The starting design is a 120-residue nanobody directed at a SAP domain-containing protein from Chloroflexota, whose sequence here may represent a single domain.

Target sequence: MDFEEFLQHFRSDDLSYALKSLELPTTGNKPDRVSRLVDLEKNGTEVKQILRAFRVDDVKRAAKSVGLI

Starting design: QVQLQESGGGLVQAGGSLRLSCAASGSIGTIFIMGWYRQAPGKEREQVAGIFVSGALDYADSVKGRFTISRDNDTVYLQMNSLKPEDTAVYYCAAYVFDRDPGLKLYIYWGQGTQVTVSS

Predicted starting complex, target first:
Amino acid sequence: MDFEEFLQHFRSDDLSYALKSLELPTTGNKPDRVSRLVDLEKNGTEVKQILRAFRVDDVKRAAKSVGLI
Amino acid sequence: QVQLQESGGGLVQAGGSLRLSCAASGSIGTIFIMGWYRQAPGKEREQVAGIFVSGALDYADSVKGRFTISRDNDTVYLQMNSLKPEDTAVYYCAAYVFDRDPGLKLYIYWGQGTQVTVSS
Repeated sequence: MDFEEFLQHFRSDDLSYALKSLELPTTGNKPDRVSRLVDLEKNGTEVKQILRAFRVDDVKRAAKSVGLI
Repeated sequence: QVQLQESGGGLVQAGGSLRLSCAASGSIGTIFIMGWYRQAPGKEREQVAGIFVSGALDYADSVKGRFTISRDNDTVYLQMNSLKPEDTAVYYCAAYVFDRDPGLKLYIYWGQGTQVTVSS
């Protein structure tokens, strides 16, 4: 599973919150929001900075959804 | 590419304490989650405690209030207090890492395990 696939395990509202926290547009559907976060990483933003932009409970939910915890 | 070095296991009487350590080294991407799992004989491996890159903590219900996970850089610790015979297991350090090569994939790395034995 790669980072883009992991981001698909967040809810669209979770992605919107993270985008707003990173001062990025929240517009579009879920694939648009995921793509924007993936592009941010491709442009040099560290994965840890992107993951820290999510709420704790949103990250725990996504991690549980993929069986990490 | 990531090595996990565990230490701190051993034999202890019920009610006692142990402190486990796990140091991560090597070519480290982003450690997303680092933590501890355990496996007792005849049982499936279970999560004990985890710490996220954000600092968020997660604990199994069976250890809440007794175990504390903490992190200092790339080393995690598990302080185990009020130990019970039921805590007897091999304890494994694990790290979920987003590795840059190739394609920012999520990998899991495991330590060798350290035995914790709690006698009554």

All structures and binding effects, however plausible, are computed rather than measured. Residues are numbered sequentially along each chain, not by an antibody scheme.

The nanobody covers a largely hydrophobic surface formed by the target's helices and both ends of its chain. F32 in CDR1 lies against target F6, L51, V59 and L68, while F98 in CDR3 meets target F3, F6, V47 and L51. In CDR2, F52 covers target V59, K60, A63 and I69. The backbones of CDR3 residues L104 and L106 form hydrogen bonds with the target's N-terminal backbone, and the charged target residues E41, K48, R52 and K60 also take part in the site. Each mutant is made from, and compared with, the best design so far, called the template.

## Mutant 1: L57D

Binder L57 in CDR2, whose backbone hydrogen-bonds to target K60, becomes a negatively charged aspartate. Predicted affinity is essentially unchanged, and the template is retained. D57 makes the same backbone bond and gains no salt bridge to the lysine, which suggests that the side chain here contributes little.

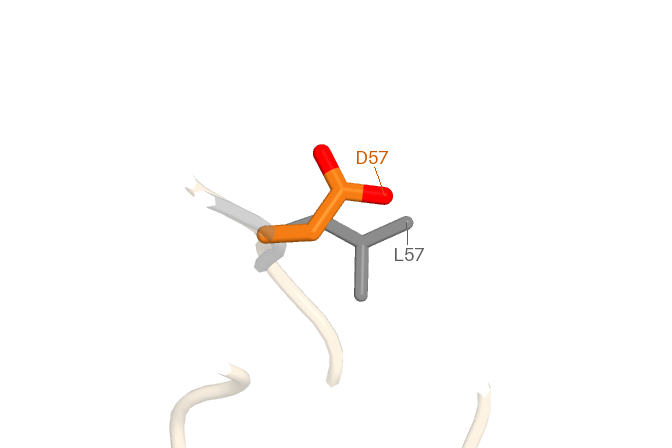
The L57D site, with the old side chain in gray and the new one in orange; target residues, blue in the close-ups, are too distant to be drawn here. Each close-up shows one of several predicted models, with close polar atoms joined by dashes; a bond that most other predictions lack is treated as absent in the text.

## Mutant 2: S54L

S54 in CDR2 only grazes target R52, and this change replaces it with the larger, hydrophobic leucine. The modelled interaction gets weaker, so the change is dropped. L54 reaches target L51, R52, V56 and V59, but its neighbors lose ground. Binder F52 parts from target V59, and binder V53 loses both its contact with target L51 and its backbone hydrogen bond to R52. Leucine probably takes more room than the loop can spare.

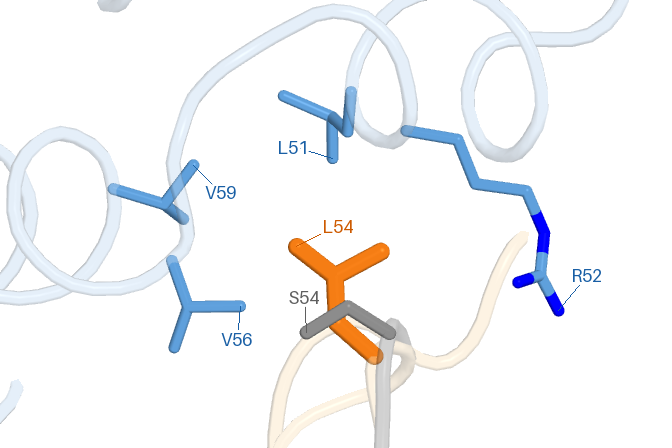
S54L with target L51, R52, V56 and V59.

## Mutant 3: F98I

Isoleucine replaces F98 in CDR3, removing the ring that rests against target F3, F6, V47 and L51. Predicted affinity decreases sharply, and F98 stays. The mutant cannot be placed reliably on the target, so its contacts are unknown. A shorter, branched side chain may be unable to fill the space beside the target's aromatic rings.

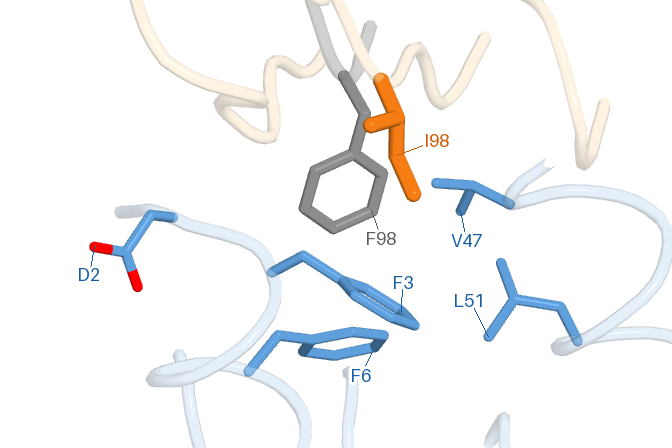
F98I beside target D2, F3, F6, V47 and L51.

## Mutant 4: L57I

Binder L57, linked to target K60 through its backbone, is exchanged for its isomer isoleucine. The modelled interaction is about as strong as before, and the template keeps leucine. The hydrogen bond persists, as it does with aspartate, consistent with a position that acts through its main chain.

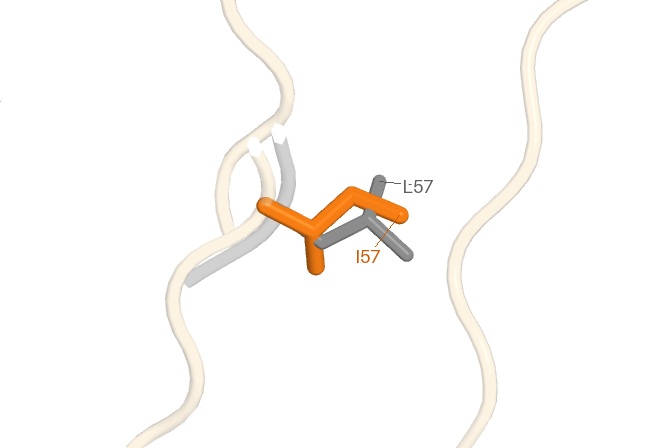
The L57I site, with no target residue near enough to be drawn.

## Mutant 5: I33V

I33 in CDR1 touches target L68, and valine shortens it by one carbon. The result is a large decrease in predicted affinity, and the change is discarded. V33 has no consistent target contact, and binder F98 loses target L51, although binder F32 gains target A63 and binder A56 gains target K60. These scattered shifts suggest that isoleucine helps to position the surrounding loops, beyond any direct contact it makes.

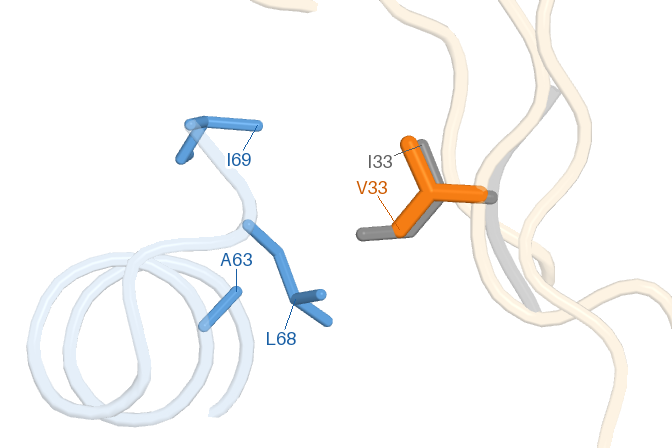
I33V with target A63, L68 and I69.

## Mutant 6: L104Y

L104 in CDR3 sits against target F3, E41 and V47 and shares a backbone hydrogen bond with F3. With tyrosine in its place, the modelled interaction gets much weaker, and leucine is retained. No dependable binding arrangement emerges for the mutant. The long, rigid ring may fit poorly in a space suited to leucine, but there are no contacts to confirm this.

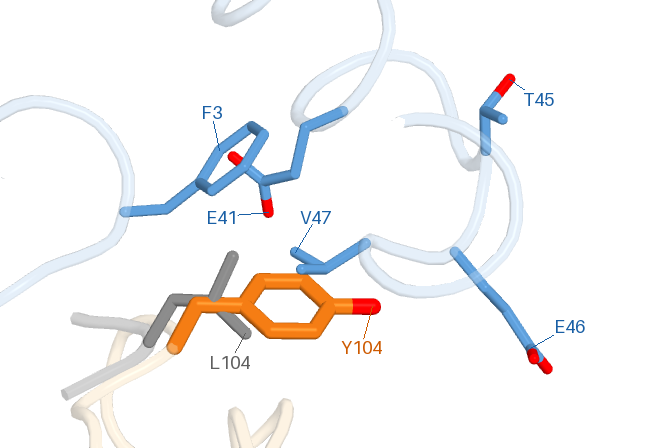
L104Y near target F3, E41, T45, E46 and V47.

## Mutant 7: T30G

T30 in CDR1 leans on target V47 and K48, and the change to glycine removes its side chain. Predicted affinity increases, and this mutant becomes the template.

G30 itself only brushes target V47, but the backbones of binder I28 and G29 now hydrogen-bond to target K48, and binder V53 gains contact with target R52. In exchange, binder F32 loses target V59, and binder I33 and Y37 lose their respective contact and hydrogen bond with target L68. Glycine allows backbone angles that threonine disfavors, so it probably lets CDR1 settle against K48 in a way that outweighs these losses.

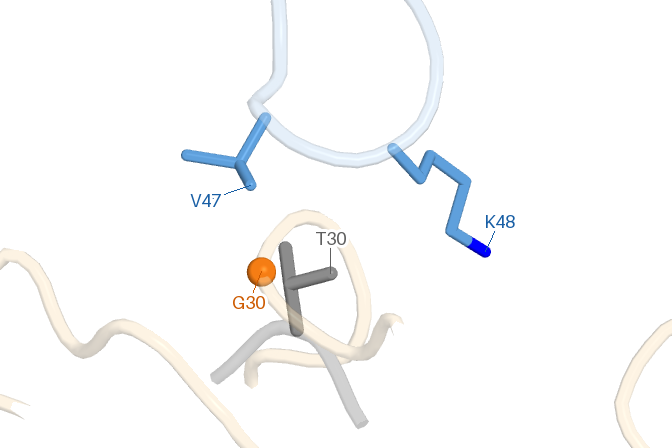
T30G with target V47 and K48.

## Mutant 8: F98L

In the new template, binder F98 contacts target D2, F3, F6 and V47, and here it becomes leucine. Predicted affinity decreases greatly, so the change is not carried forward. As with isoleucine, the mutant's position on the target is uncertain. Both replacements are hydrophobic, which implies that this site also needs the size or flat aromatic face of phenylalanine.

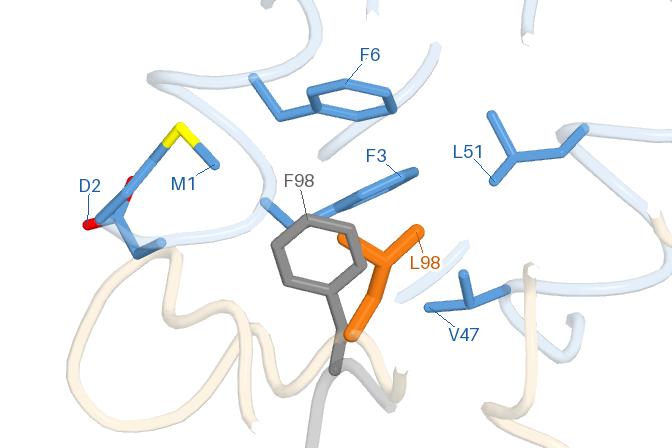
F98L laid onto the earlier design's pose, with target M1, D2, F3, F6, V47 and L51.

## Mutant 9: R100K

Lysine replaces R100, a CDR3 residue in marginal contact with target E41. The strength of the modelled interaction holds steady, and the template is unchanged. K100 touches E41 just as lightly. Either positively charged side chain seems adequate for this loose approach to the glutamate.

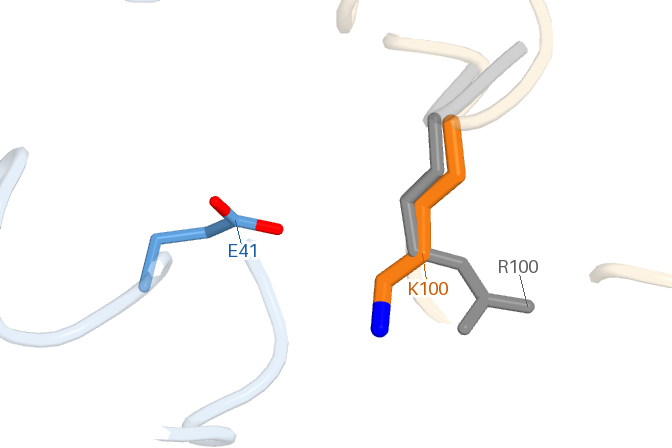
R100K beside target E41.

## Mutant 10: I28M

I28 in CDR1, which hydrogen-bonds to target K48 through its backbone, becomes the more flexible methionine. There is no appreciable difference in predicted affinity, and the change is not adopted. M28 keeps only a glancing contact with K48, so this particular hydrogen bond may be worth little on its own.

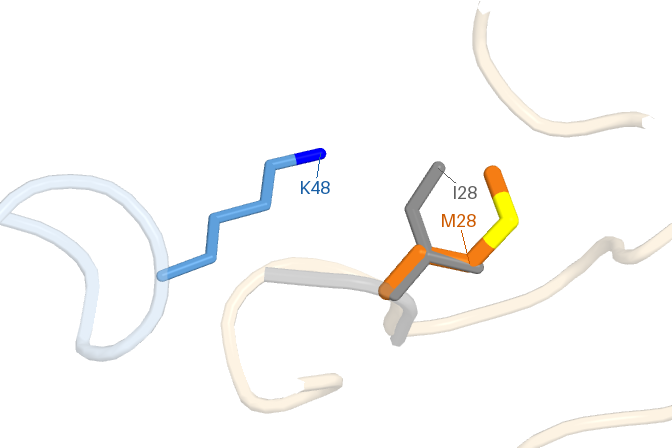
I28M beside target K48.

## Mutant 11: L106I

L106 in CDR3 pairs its backbone with that of target M1 and rests against target L68. Changing it to isoleucine leaves predicted affinity about level, and leucine stays. I106 preserves both interactions and adds some packing against M1. The backbone bond and an aliphatic side chain of this size appear sufficient, wherever the branch falls.

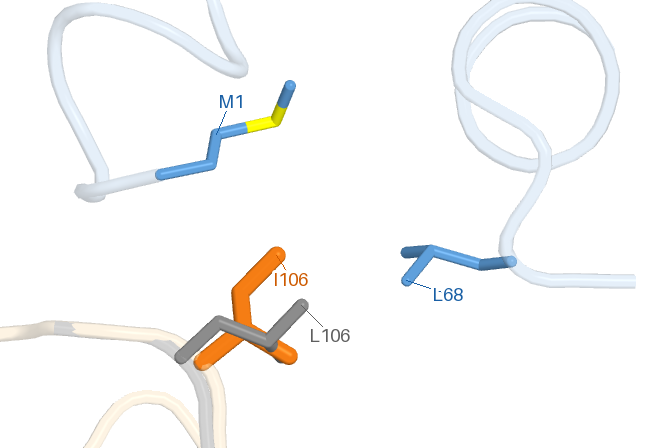
L106I with target M1 and L68.

## Mutant 12: L104Y

Tyrosine again replaces binder L104, now in the template carrying T30G, where the leucine touches target F3 and E41 and bonds to the F3 backbone. The modelled interaction gets far weaker, and the change is dropped. Y104 keeps the backbone bond and the E41 contact but no longer packs against F3. Since tyrosine fares badly in both templates, the fit of leucine against this target ring is probably important.

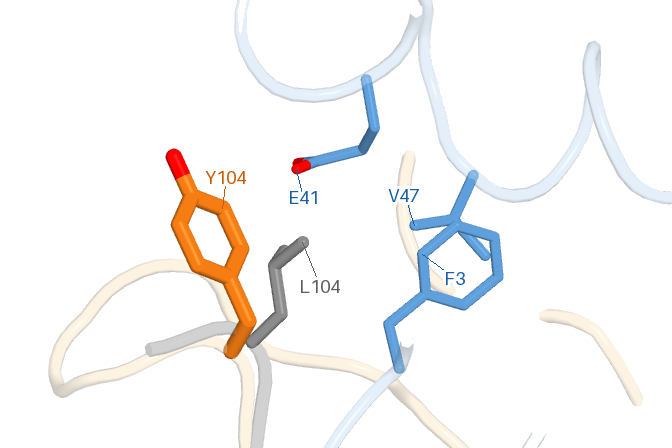
L104Y with target F3, E41 and V47.

## Mutant 13: I28T

Binder I28, with its backbone bond to target K48, is changed to threonine, which is similarly branched but smaller and polar. The modelled interaction gets stronger, and the template now carries I28T and T30G. T28 makes the same backbone bond, so the contacts do not explain the gain. Threonine may suit the loop's shape or exposure to water better than isoleucine or methionine does.

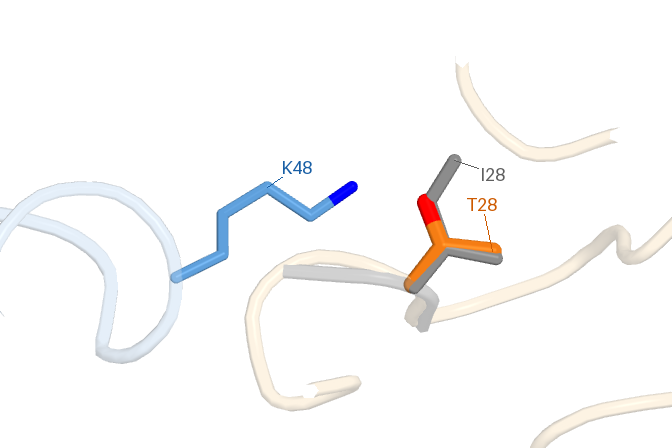
I28T next to target K48.

## Mutant 14: G29V

G29 in CDR1 forms main-chain hydrogen bonds with the backbone of target V47 and K48 in this template. When it becomes valine, predicted affinity decreases, and glycine is kept. V29 loses those bonds and touches target E46 instead. A new salt bridge from binder D58 to target K64 and a hydrogen bond from binder Y96 to the target L68 backbone do not compensate. The branched side chain likely prevents the close approach of the two backbones.

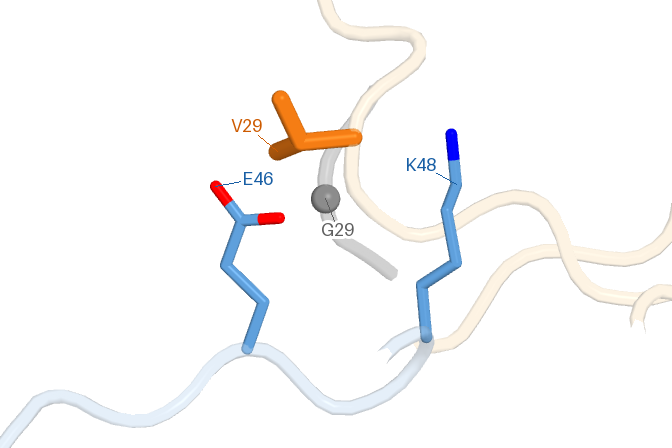
G29V with target E46 and K48.

## Mutant 15: F32Y

Tyrosine adds a hydroxyl group to F32 in CDR1, whose ring lies among target F6, L51 and L68. Predicted affinity decreases steeply, and the template keeps phenylalanine. Y32 retains these contacts and adds target V59, which binder S54 also reaches, so lost packing does not account for the result. A likely cost is burying a polar group among hydrophobic residues without a hydrogen-bond partner.

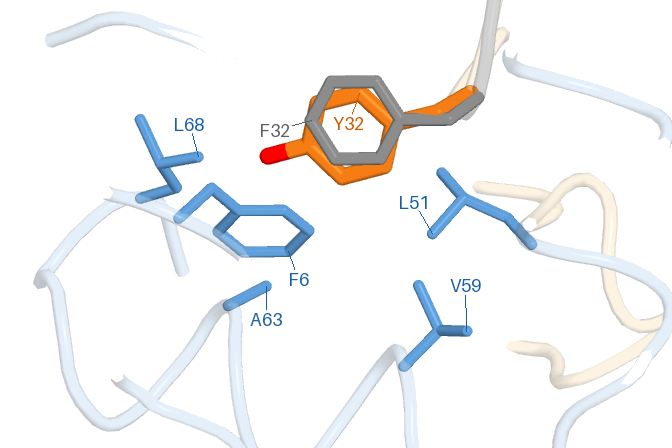
F32Y among target F6, L51, V59, A63 and L68.

## Mutant 16: F52N

F52 in CDR2 spans target V59, K60, A63 and I69, and is replaced by the small, polar asparagine. A much weaker modelled interaction results, and the change is discarded. N52 reaches only V59. The template's hydrogen bond from binder S54 to the target V56 backbone also disappears, as does its salt bridge from binder D58 to target K60. The ring appears both to cover hydrophobic surface and to hold CDR2 in place for these polar contacts.

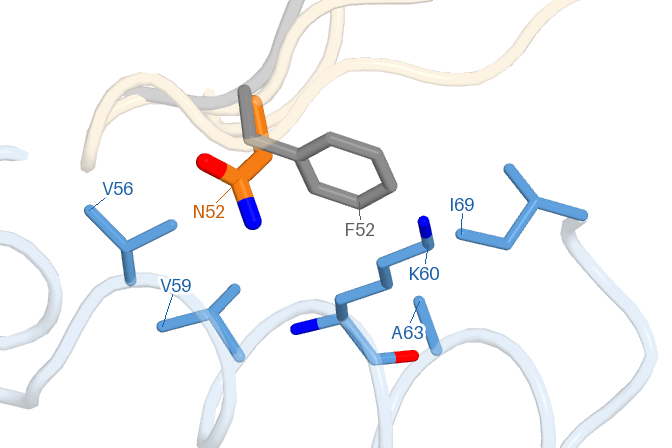
F52N with target V56, V59, K60, A63 and I69.

## Mutant 17: S54T

Binder S54 now touches target V56 and hydrogen-bonds to its backbone. Threonine keeps the hydroxyl and adds a methyl group. Predicted affinity increases, and the change is carried forward. T54 preserves both interactions with V56 and extends to target V59. The methyl probably supplies extra hydrophobic contact without the crowding inferred for leucine, although leucine was tested in an earlier template.

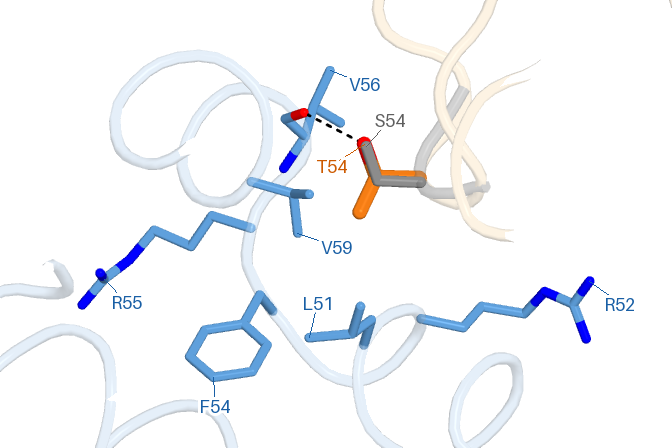
S54T with target L51, R52, F54, R55, V56 and V59.

## The final design

The best design overall is mutant 17, which combines I28T, T30G and S54T.

Final sequence: QVQLQESGGGLVQAGGSLRLSCAASGSTGGIFIMGWYRQAPGKEREQVAGIFVTGALDYADSVKGRFTISRDNDTVYLQMNSLKPEDTAVYYCAAYVFDRDPGLKLYIYWGQGTQVTVSS

Its predicted affinity is far higher than that of the starting design, and its interface is modelled with confidence. The aromatic residues F32, F52 and F98 of the binder remain in place. Around them, binder D58, D74 and R100 form salt bridges with target K60, K48 and E41, respectively, and binder Y96 hydrogen-bonds to the backbone of target L68.

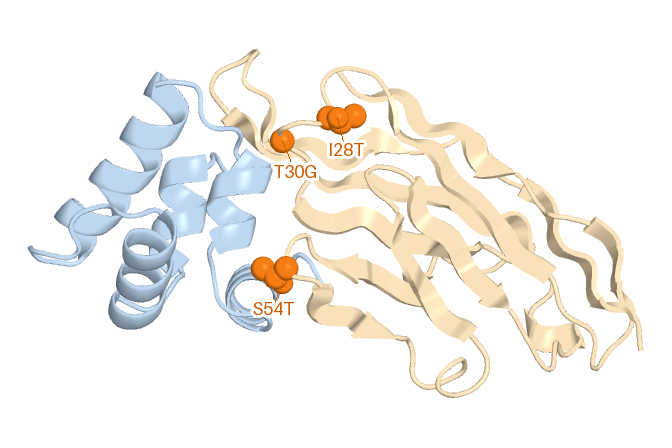
The whole final complex, with the target in pale blue, the binder in pale orange and the side chains that differ from the start as orange spheres.

## What the target wants from a binder

The predictions favor phenylalanine at binder positions 32, 52 and 98, covering the hydrophobic surface that includes target F3, F6, L51, V59 and L68. They also favor leucine at binder position 104, against target F3, and isoleucine at 33, possibly as support for the loops.

The predicted gains come from small residues around this core. In CDR1, threonine at 28 and glycines at 29 and 30 suit backbone hydrogen bonding to target K48. In CDR2, threonine at 54 combines a hydrogen bond to target V56 with modest packing against V56 and V59. Binder positions 57, 100 and 106 tolerate the replacements tested but gain nothing from them.

The changes to avoid, according to the predictions, are aliphatic replacements at binder position 98, a small polar residue at 52, tyrosine at 32 or 104, shortening at 33, and hydrophobic bulk at 29 or 54. A side chain that reaches more of the target appears to help only when its polarity suits the surface and its neighbors stay in place.